The starting design is a 69-residue minibinder set against a MaoC-like domain-containing protein from Hyphomicrobiales. All structures and binding outcomes here are computed predictions, not measurements.

Starting design: GKKFTRLPPAVIEFRQENALPEPSTLPLQERAENFIRYALGEDYFAAYRVTARKNDDGFTTITLTRKDA

Target: MRFEDVRIGDAETPIEFQFSLTSLVRYAAATWDFHPYHYDTEFVRRFGMPAPVADGQMLGALMARMMMSWGGDDAYLRRLGYRQRQPVFAGETVVFEGRVVSKSAQSGAGLVDAVLTARKTDGTVVISDAAATIELASAALSQQDIRGAS

Folding the sequences together gives this model.
């Protein structure tokens, strides 16, 4: 994605992700964070939970991937902010969406701000107010010394 | 009448909160580094410093900055 091609209101490509128990275990292993809430069915049933709960940072990881997949190889995710308001249990599917709300050029950098949301397929809002700042490649901003050619 | 002070453990669960606690065996900073490594890969993680902050209402901010000055 080039900075010049971005328009306010543009939607990132949505991500639909099933938080299978296997995916929760894979995340725990990849991040070395094995709290039993995220994988132990018997443990969580003692607390009245219907299934193990996804690590909230796993949702952050998927939003980071969404932004970088949209931005491309030269993109730079500068900031990601989020708050999870509802749990995601093993077996549930969540749709992640993003929309560009601003763009600016500062010191040769093309910056884009997006608002992100996460909703279960049953409509439950998991994240409503996440935000990301991403720097995109810009041909115009990177060609500042063309005038210096004799 | 007023001596009923707590629910059985099996009932305390989910109904008390808008969001579950995010329990972890790791400090917030280490969790953020691992999550960026998982999400974006080792080369990205090597190039940028990851900083994480979580406020009292649960909002998490992850900031990535270039490691070179």
């Amino acid at each position: 994605m080039r900075f010049e091609d971005v328009r306010i209101g543009d939607a990132e490509t949505p991500i639909e992700f099933q938080f299978s128990l296997t995916s929760l275990v894979r995340y725990a292993a990849a991040t070395w964070d094995f709290h039993p809430y995220h994988y132990d069915t018997e443990f969580v049933r003692r607390f009245g939970m219907p299934a193990p709960v996804a690590d909230g940072q796993m949702l952050g990881a998927l939003m980071a991937r969404m932004m970088m997949s949209w931005g491309g190889d030269d993109a730079y995710l500068r900031r990601l902010g989020y708050r999870q308001r509802q749990p995601v249990f093993a077996g549930e599917t969540v749709v992640f969406e993003g929309r560009v709300v601003s763009k600016s050029a500062q010191s040769g950098a093309g910056l884009v701000d997006a608002v992100l949301t996460a909703r279960k397929t049953d409509g439950t809002v998991v994240i409503s107010d996440a935000a990301a700042t991403i720097e995109l490649a810009s041909a115009a901003l990177s060609q500042q010394d063309i005038r210096g050619a004799s | 009448g007023k001596k009923f002070t707590r629910l059985p453990p099996a009932v305390i669960e989910f109904r008390q909160e808008n969001a579950l606690p995010e329990p972890s065996t790791l400090p917030l900073q280490e969790r953020a580094e691992n999550f960026i490594r998982y999400a974006l890969g080792e080369d990205y993680f090597a190039a940028y410093r990851v900083t994480a902050r979580k406020n009292d209402d649960g909002f998490t901010t992850i900031t990535l900055t270039r490691k070179d000055a």

The binder's first helix lays Phe35 and Tyr38 on a helical surface around target Ala61, while its Arg31 forms salt bridges with target Asp33 and Asp55. The preceding loop also meets target Asp33, through Ser24, Thr25 and Leu26. The binder's third strand pairs, backbone to backbone, with the target strand running from Arg78 to Tyr82. This design is the first running best, and every mutation is made in the binder.

The first candidate changes Ala32 to Asn, in the first helix, where alanine only grazes target Gln57. It scores below the starting design. Asn32 hydrogen-bonds to Gln57, but the pose shifts and binder Arg31 loses its salt bridges, which probably costs more than the new bond returns.

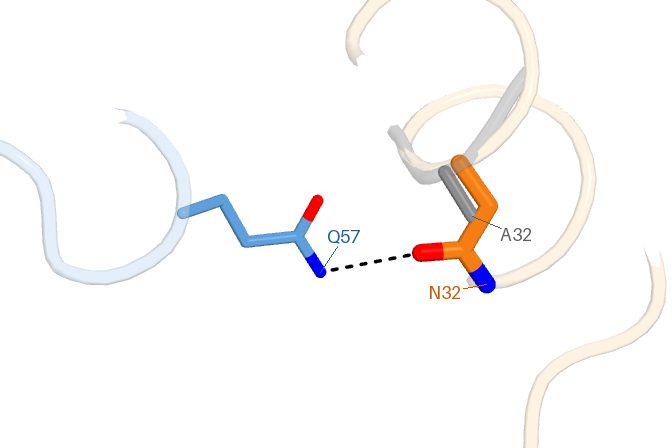
Ala32 to Asn beside target Gln57, with the old side chain in gray, the new one in orange and target residues in blue. Only one of the repeated predictions is pictured each time, with dashes for its possible hydrogen bonds; the text goes by what most predictions agree on, which may be fewer bonds.

Asp57 to Glu lengthens a loop residue that forms a salt bridge with target Arg83. The prediction is essentially unchanged, and the running best stays. Glutamate keeps the bridge and adds a backbone hydrogen bond to Arg83, so either acid seems to serve.

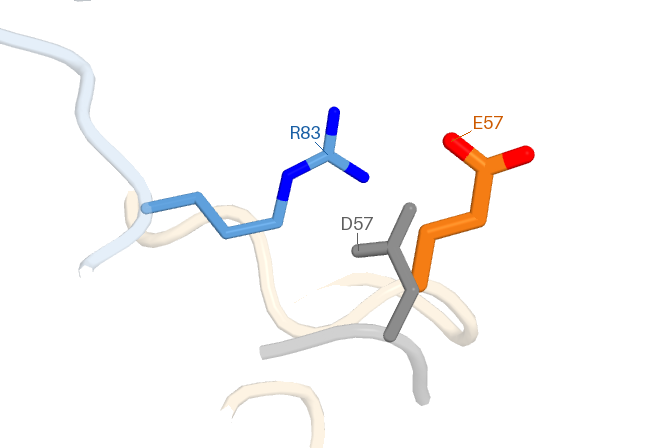
Asp57 to Glu, with target Arg83.

Leu26 rests against target Asp33 from the loop ahead of the first helix. Mutating Leu26 to Trp is predicted to destabilize the complex. Tryptophan still touches Asp33, and now lies against target Trp32 and hydrogen-bonds to its backbone. The added contacts do not explain the decline, though the large ring may be awkward to accommodate.

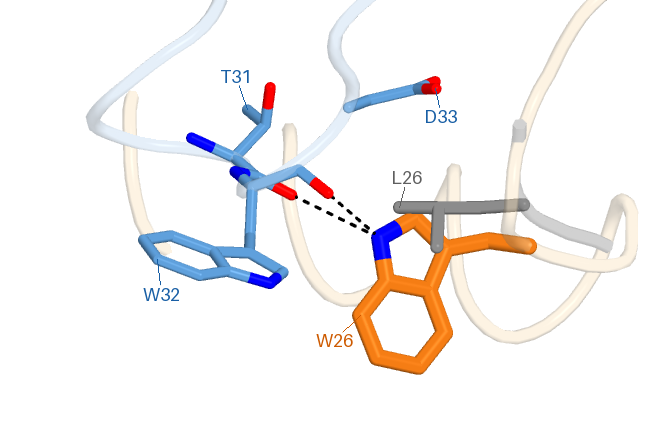
Leu26 to Trp, near target Thr31, Trp32 and Asp33.

In the third strand, Thr61 to Arg replaces a residue that leans on target Arg79. This candidate scores below the running best. The arginine gives up that contact and merely brushes target Leu80 and Gly81. Lost packing is a plausible cause, as is extra positive charge beside an arginine-rich target strand.

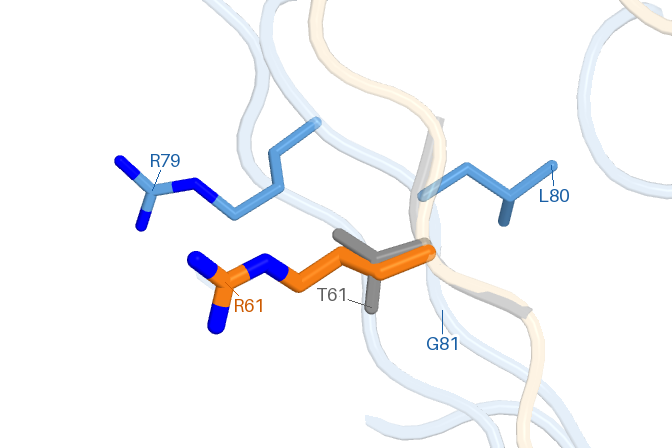
Thr61 to Arg, alongside target Arg79, Leu80 and Gly81.

Arg31 to Tyr changes the helix residue that bridges target Asp33 and Asp55 and touches target Gln57. The complex is predicted to be less stable. In a shifted pose, tyrosine hydrogen-bonds to the same aspartates and still reaches Gln57, but a neutral hydroxyl is probably a poor substitute for a positive charge at this acidic patch.

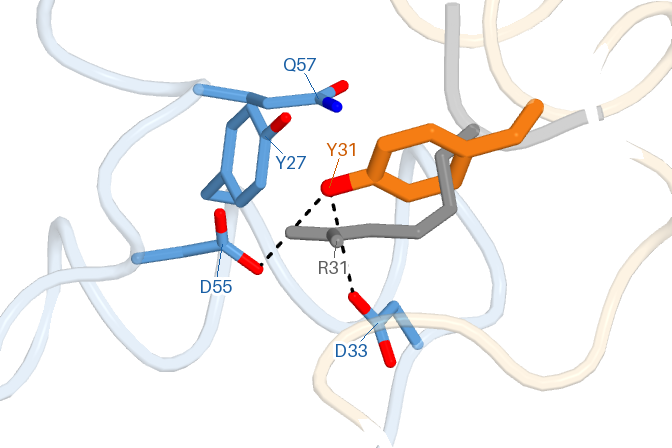
Arg31 to Tyr, among target Tyr27, Asp33, Asp55 and Gln57.

Next is Leu64 to Tyr, at a third-strand position whose backbone bonds to target Tyr76 and Arg78. It scores far below the running best. Those bonds survive, and tyrosine adds packing against target Leu77 and Arg78. However, the pose moves, and binder Tyr38 and Leu40 lose their packing with target Arg65 and Ala64, respectively. The larger side chain may lever the end of the helix out of place.

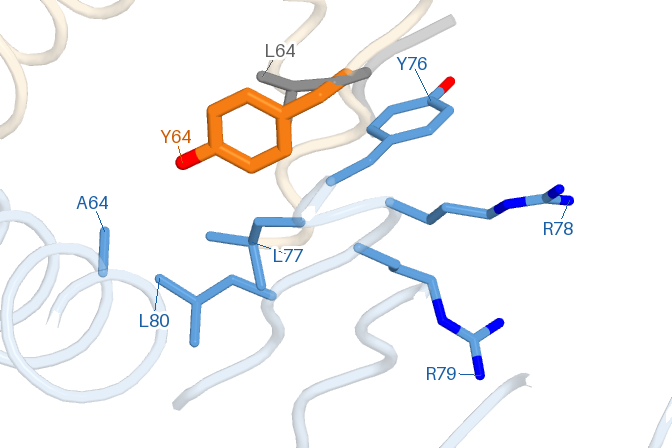
Leu64 to Tyr, with target Ala64 and the stretch from Tyr76 to Leu80.

Leu26 to Ile alters the branching of the side chain that rests on target Asp33. The candidate comes out level with the running best and is not kept. Isoleucine holds the same contact despite a shift in pose, suggesting that an aliphatic group of similar size fits equally well.

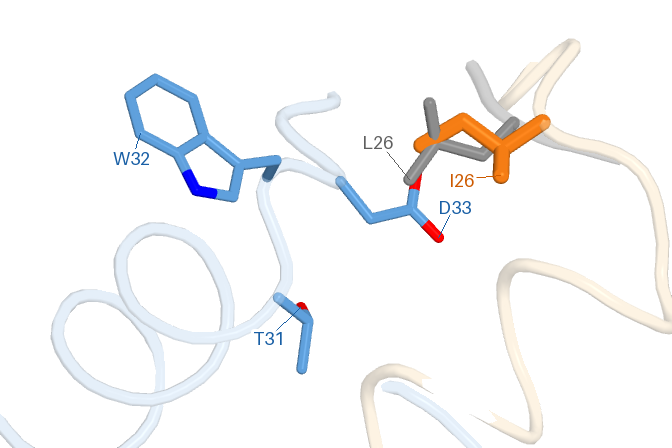
Leu26 to Ile, near target Thr31, Trp32 and Asp33.

Glu13 to Ile falls in the first strand, where the glutamate has no consistent contact with the target. The mutation is predicted to stabilize the complex greatly, and this candidate becomes the running best. Ile13 packs against target Leu80, and the binder settles differently. Its first strand now pairs with the target strand, through the backbones of Ile12, Phe14 and Gln16. Binder Pro8, Ala19 and Leu26 gain contacts with target Tyr76, Gln86 and Trp32, respectively, while binder Leu40 leaves target Ala64 and Met68. Isoleucine is hydrophobic and favors a strand conformation, which likely makes this pairing more favorable than it is with glutamate.

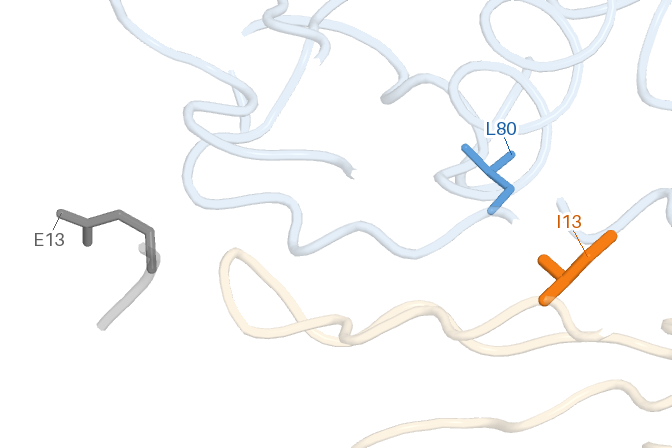
Glu13 to Ile beside target Leu80, with the old binder laid onto the new pose.

With Ile13 carried forward, Arg15 to Asp reverses the charge of a first-strand residue lying against target Gly56 and Tyr82. There is no appreciable predicted change, so arginine stays. Asp15 makes backbone bonds with target Tyr82 and Gln84 and a salt bridge with target Arg83. Losses elsewhere, including the bridge from binder Arg31 to target Asp33, may cancel these gains.

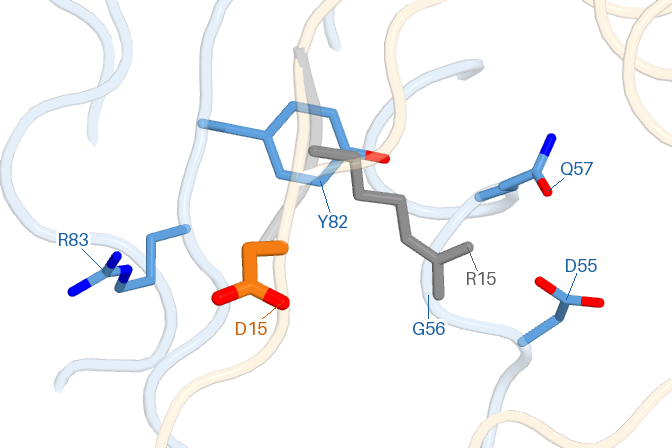
Arg15 to Asp, with target Asp55, Gly56, Gln57, Tyr82 and Arg83.

Leu26 to Phe revisits the loop leucine, which now touches target Trp32 as well as Asp33. The candidate scores far below the running best. Phenylalanine keeps only the Trp32 contact. Taken with the tryptophan and isoleucine results on the earlier design, this suggests that aromatic bulk fits poorly here.

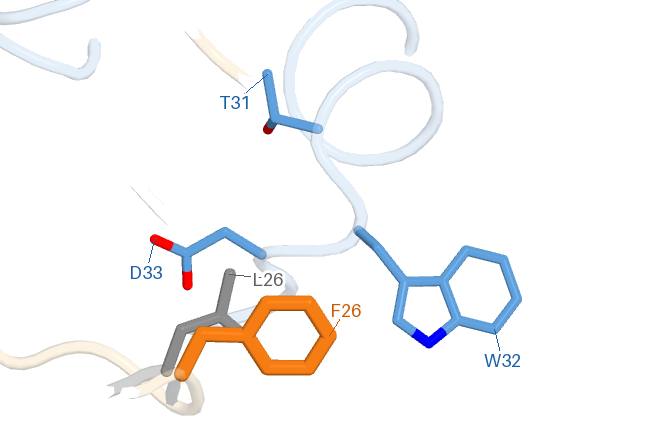
Leu26 to Phe, near target Thr31, Trp32 and Asp33.

Gln16 to Ala trims a residue that lies against target Arg83 and pairs its backbone with target Tyr82 and Gln84. The mutation is predicted to destabilize the complex. Ala16 simply touches Tyr82, without the backbone bonds, and a methyl group probably buries too little surface to compensate.

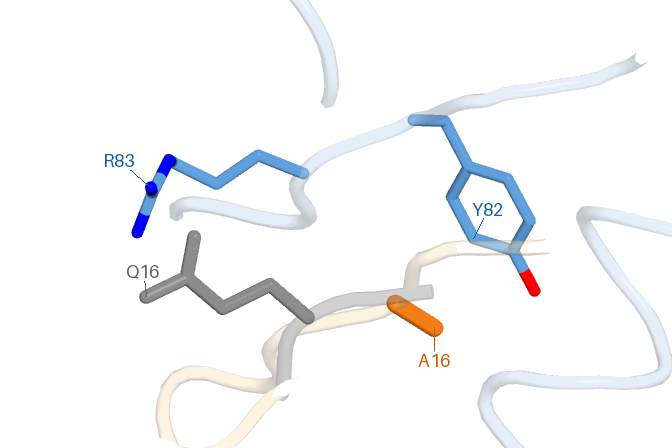
Gln16 to Ala, with target Tyr82 and Arg83.

Phe14 to Ala removes the ring from a residue whose backbone pairs with target Leu80 and Tyr82. A large destabilization is predicted. Ala14 has no lasting target contact, and the pose shifts, restoring the starting contacts of binder Ala39 and Leu40 while Pro8 and Ala19 lose those they had gained. Alanine can form the same backbone bonds in principle, so the ring presumably helps hold the strand in position.

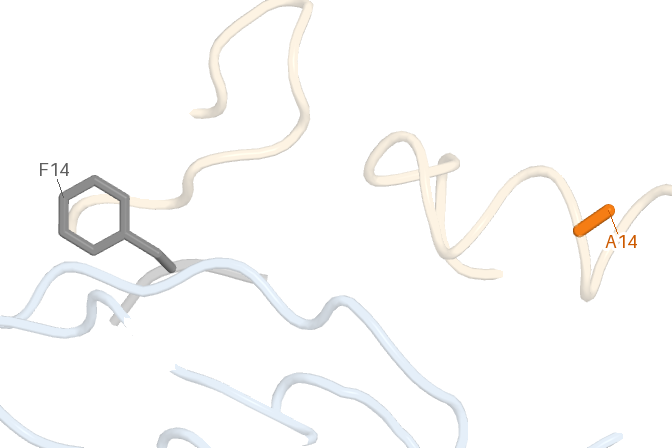
Phe14 to Ala, with the old binder superimposed on the new pose.

In the first helix, Phe35 to Glu puts an acid where a ring covers target Gln57, Gly60 and Ala61. It scores below the running best. Of these, glutamate reaches only Gln57. The small glycine and alanine likely offer a shallow nonpolar surface that suits a broad ring better than a carboxylate.

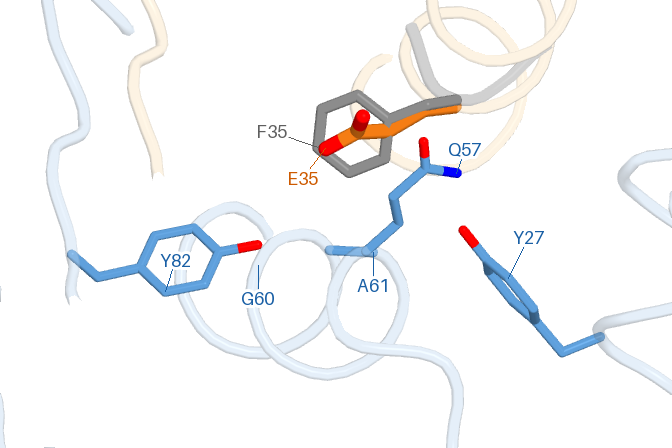
Phe35 to Glu, among target Tyr27, Gln57, Gly60, Ala61 and Tyr82.

Ile12 pairs its backbone with target Arg78 and Leu80. Changing Ile12 to Glu is predicted to destabilize the complex. Glu12 finds no steady partner on the target, and the binder adopts a different pose. Exchanging a strand-favoring hydrophobic residue for a charged one probably undermines the pairing.

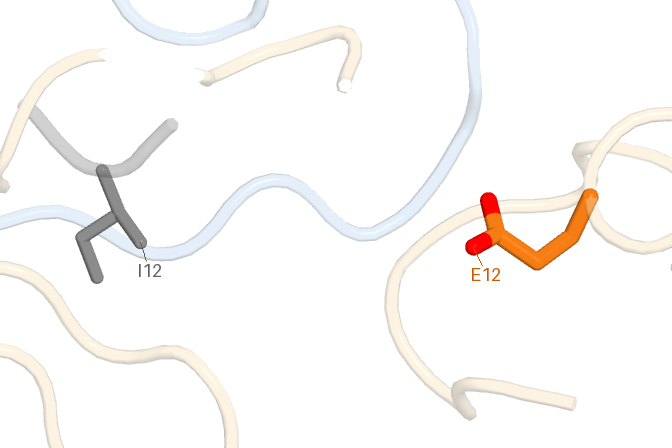
Ile12 to Glu, with the old binder overlaid on the new pose.

Gln16 to Met returns to the glutamine that touches target Arg83 and bonds through its backbone to target Tyr82 and Gln84. This candidate scores above the running best and replaces it. Met16 packs against target Gln57 and Tyr82, and the strand pairing slips by one residue, so that binder Ile13, Arg15 and Glu17 now supply the backbone bonds. Binder Arg6 gains contact with target Ala137, while binder Arg31 stops packing against target Gln57. Methionine's long, flexible, nonpolar side chain plausibly fills space that alanine cannot reach and that suits polar glutamine less well.

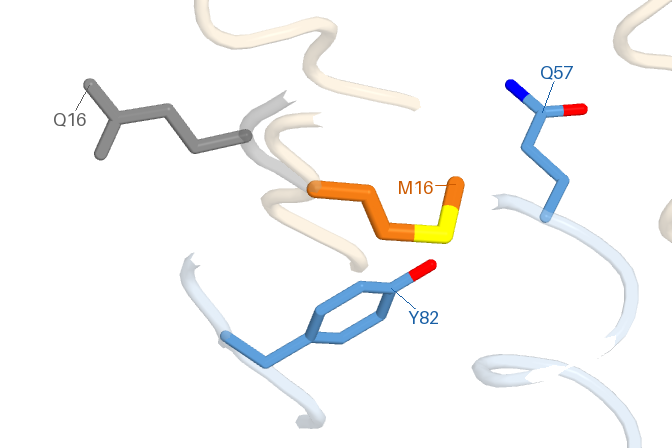
Gln16 to Met beside target Gln57 and Tyr82, with the old binder laid onto the new pose.

On the design carrying Ile13 and Met16, Arg31 to Lys exchanges the basic residue that bridges target Asp33 and Asp55. The result is about even, and arginine is retained. Lysine makes the same salt bridges. Set beside the tyrosine result, this implies that positive charge matters more than the group that carries it.

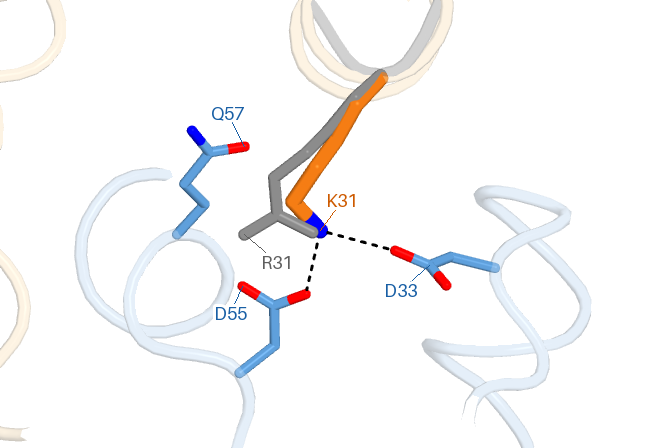
Arg31 to Lys, with target Asp33, Asp55 and Gln57.

Near the binder's N-terminus, Phe4 to Asn replaces a loop residue that leans on target Tyr76. Predicted stability hardly moves, and the running best stands. Asn4 makes no persistent contact, and binder Thr5 loses its hydrogen bonds to target Asp74 and Tyr76. These peripheral contacts may contribute little, or a new bond from binder Arg31 to target Gln57 may offset their loss.

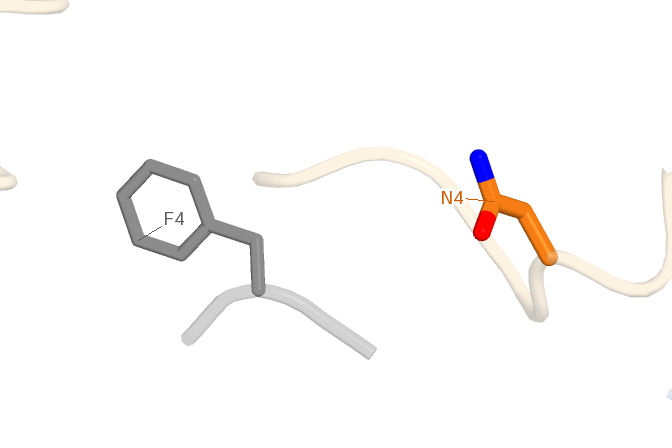
Phe4 to Asn, with the old binder superimposed on the new pose.

Phe35 to Trp enlarges the ring over target Gln57, Gly60 and Ala61. It scores on a par with the running best and is not adopted. Tryptophan covers the same residues and adds a hydrogen bond to the Gln57 backbone. The surface appears to accept either aromatic, with no net gain from the extra bond.

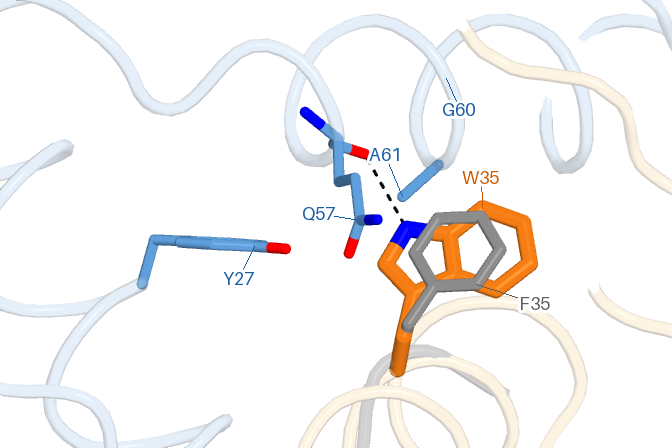
Phe35 to Trp, among target Tyr27, Gln57, Gly60 and Ala61.

Lys2 to Glu reverses a charge in the N-terminal loop, at a position with no regular target contact. The prediction stays about the same, and lysine remains. Glutamate finds no steady partner either, which is probably why the charge makes little difference.

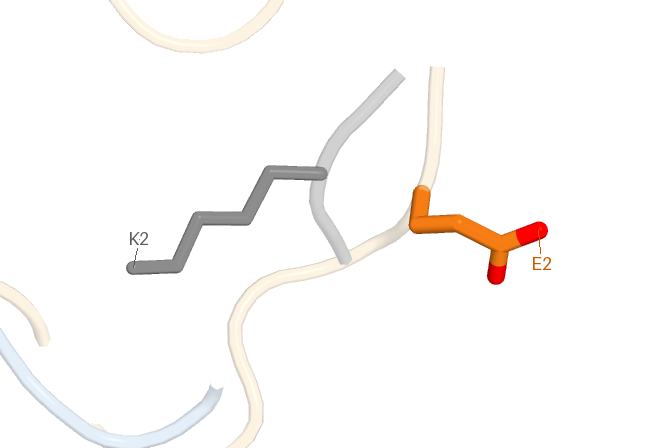
Lys2 to Glu, with the old binder overlaid on the new pose.

The best design overall carries Glu13 to Ile and Gln16 to Met. It scores far above the starting design, and its interface is predicted with confidence.

Final design: GKKFTRLPPAVIIFRMENALPEPSTLPLQERAENFIRYALGEDYFAAYRVTARKNDDGFTTITLTRKDA

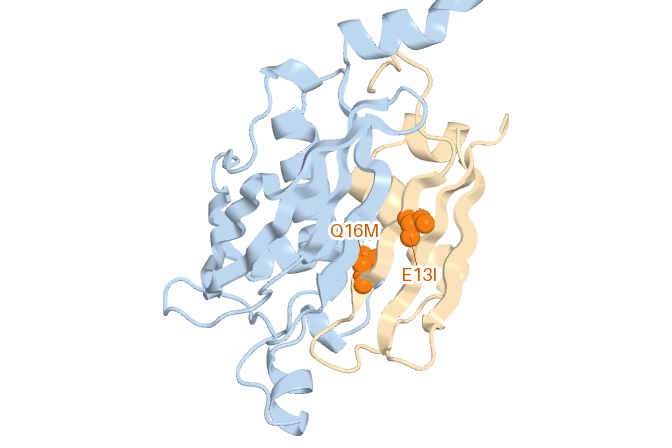
The whole final complex, with the target in pale blue, the binder in pale orange and the side chains changed from the start as orange spheres.

Against this target, the predictions favor a binder strand that pairs with the target strand from Arg78 to Gln84 and backs that pairing with hydrophobic side chains. Binder Ile13, Arg15 and Glu17 provide the backbone bonds. Binder Ile12 rests on target Arg78, Phe14 on target Leu77 and Leu80, and Met16 on target Gln57 and Tyr82. The preferred pattern is isoleucine rather than glutamate at positions 12 and 13, and large nonpolar residues rather than alanine at 14 and 16.

On the binder's helix and the loop before it, they favor a positive charge at position 31, arginine or lysine, facing target Asp33 and Asp55. Position 35 does best with an aromatic ring over target Gly60 and Ala61, and position 26 with an aliphatic residue the size of leucine beside target Trp32 and Asp33. Binder Ser24, Thr25, Asn34 and Tyr38 contact the target in both the starting and final designs, though their preferences are untested.

The predictions argue against aromatic rings at binder position 26, an acid at 35, and mutations that add a local contact while displacing others, as asparagine at 32 and tyrosine at 64 do in the starting design.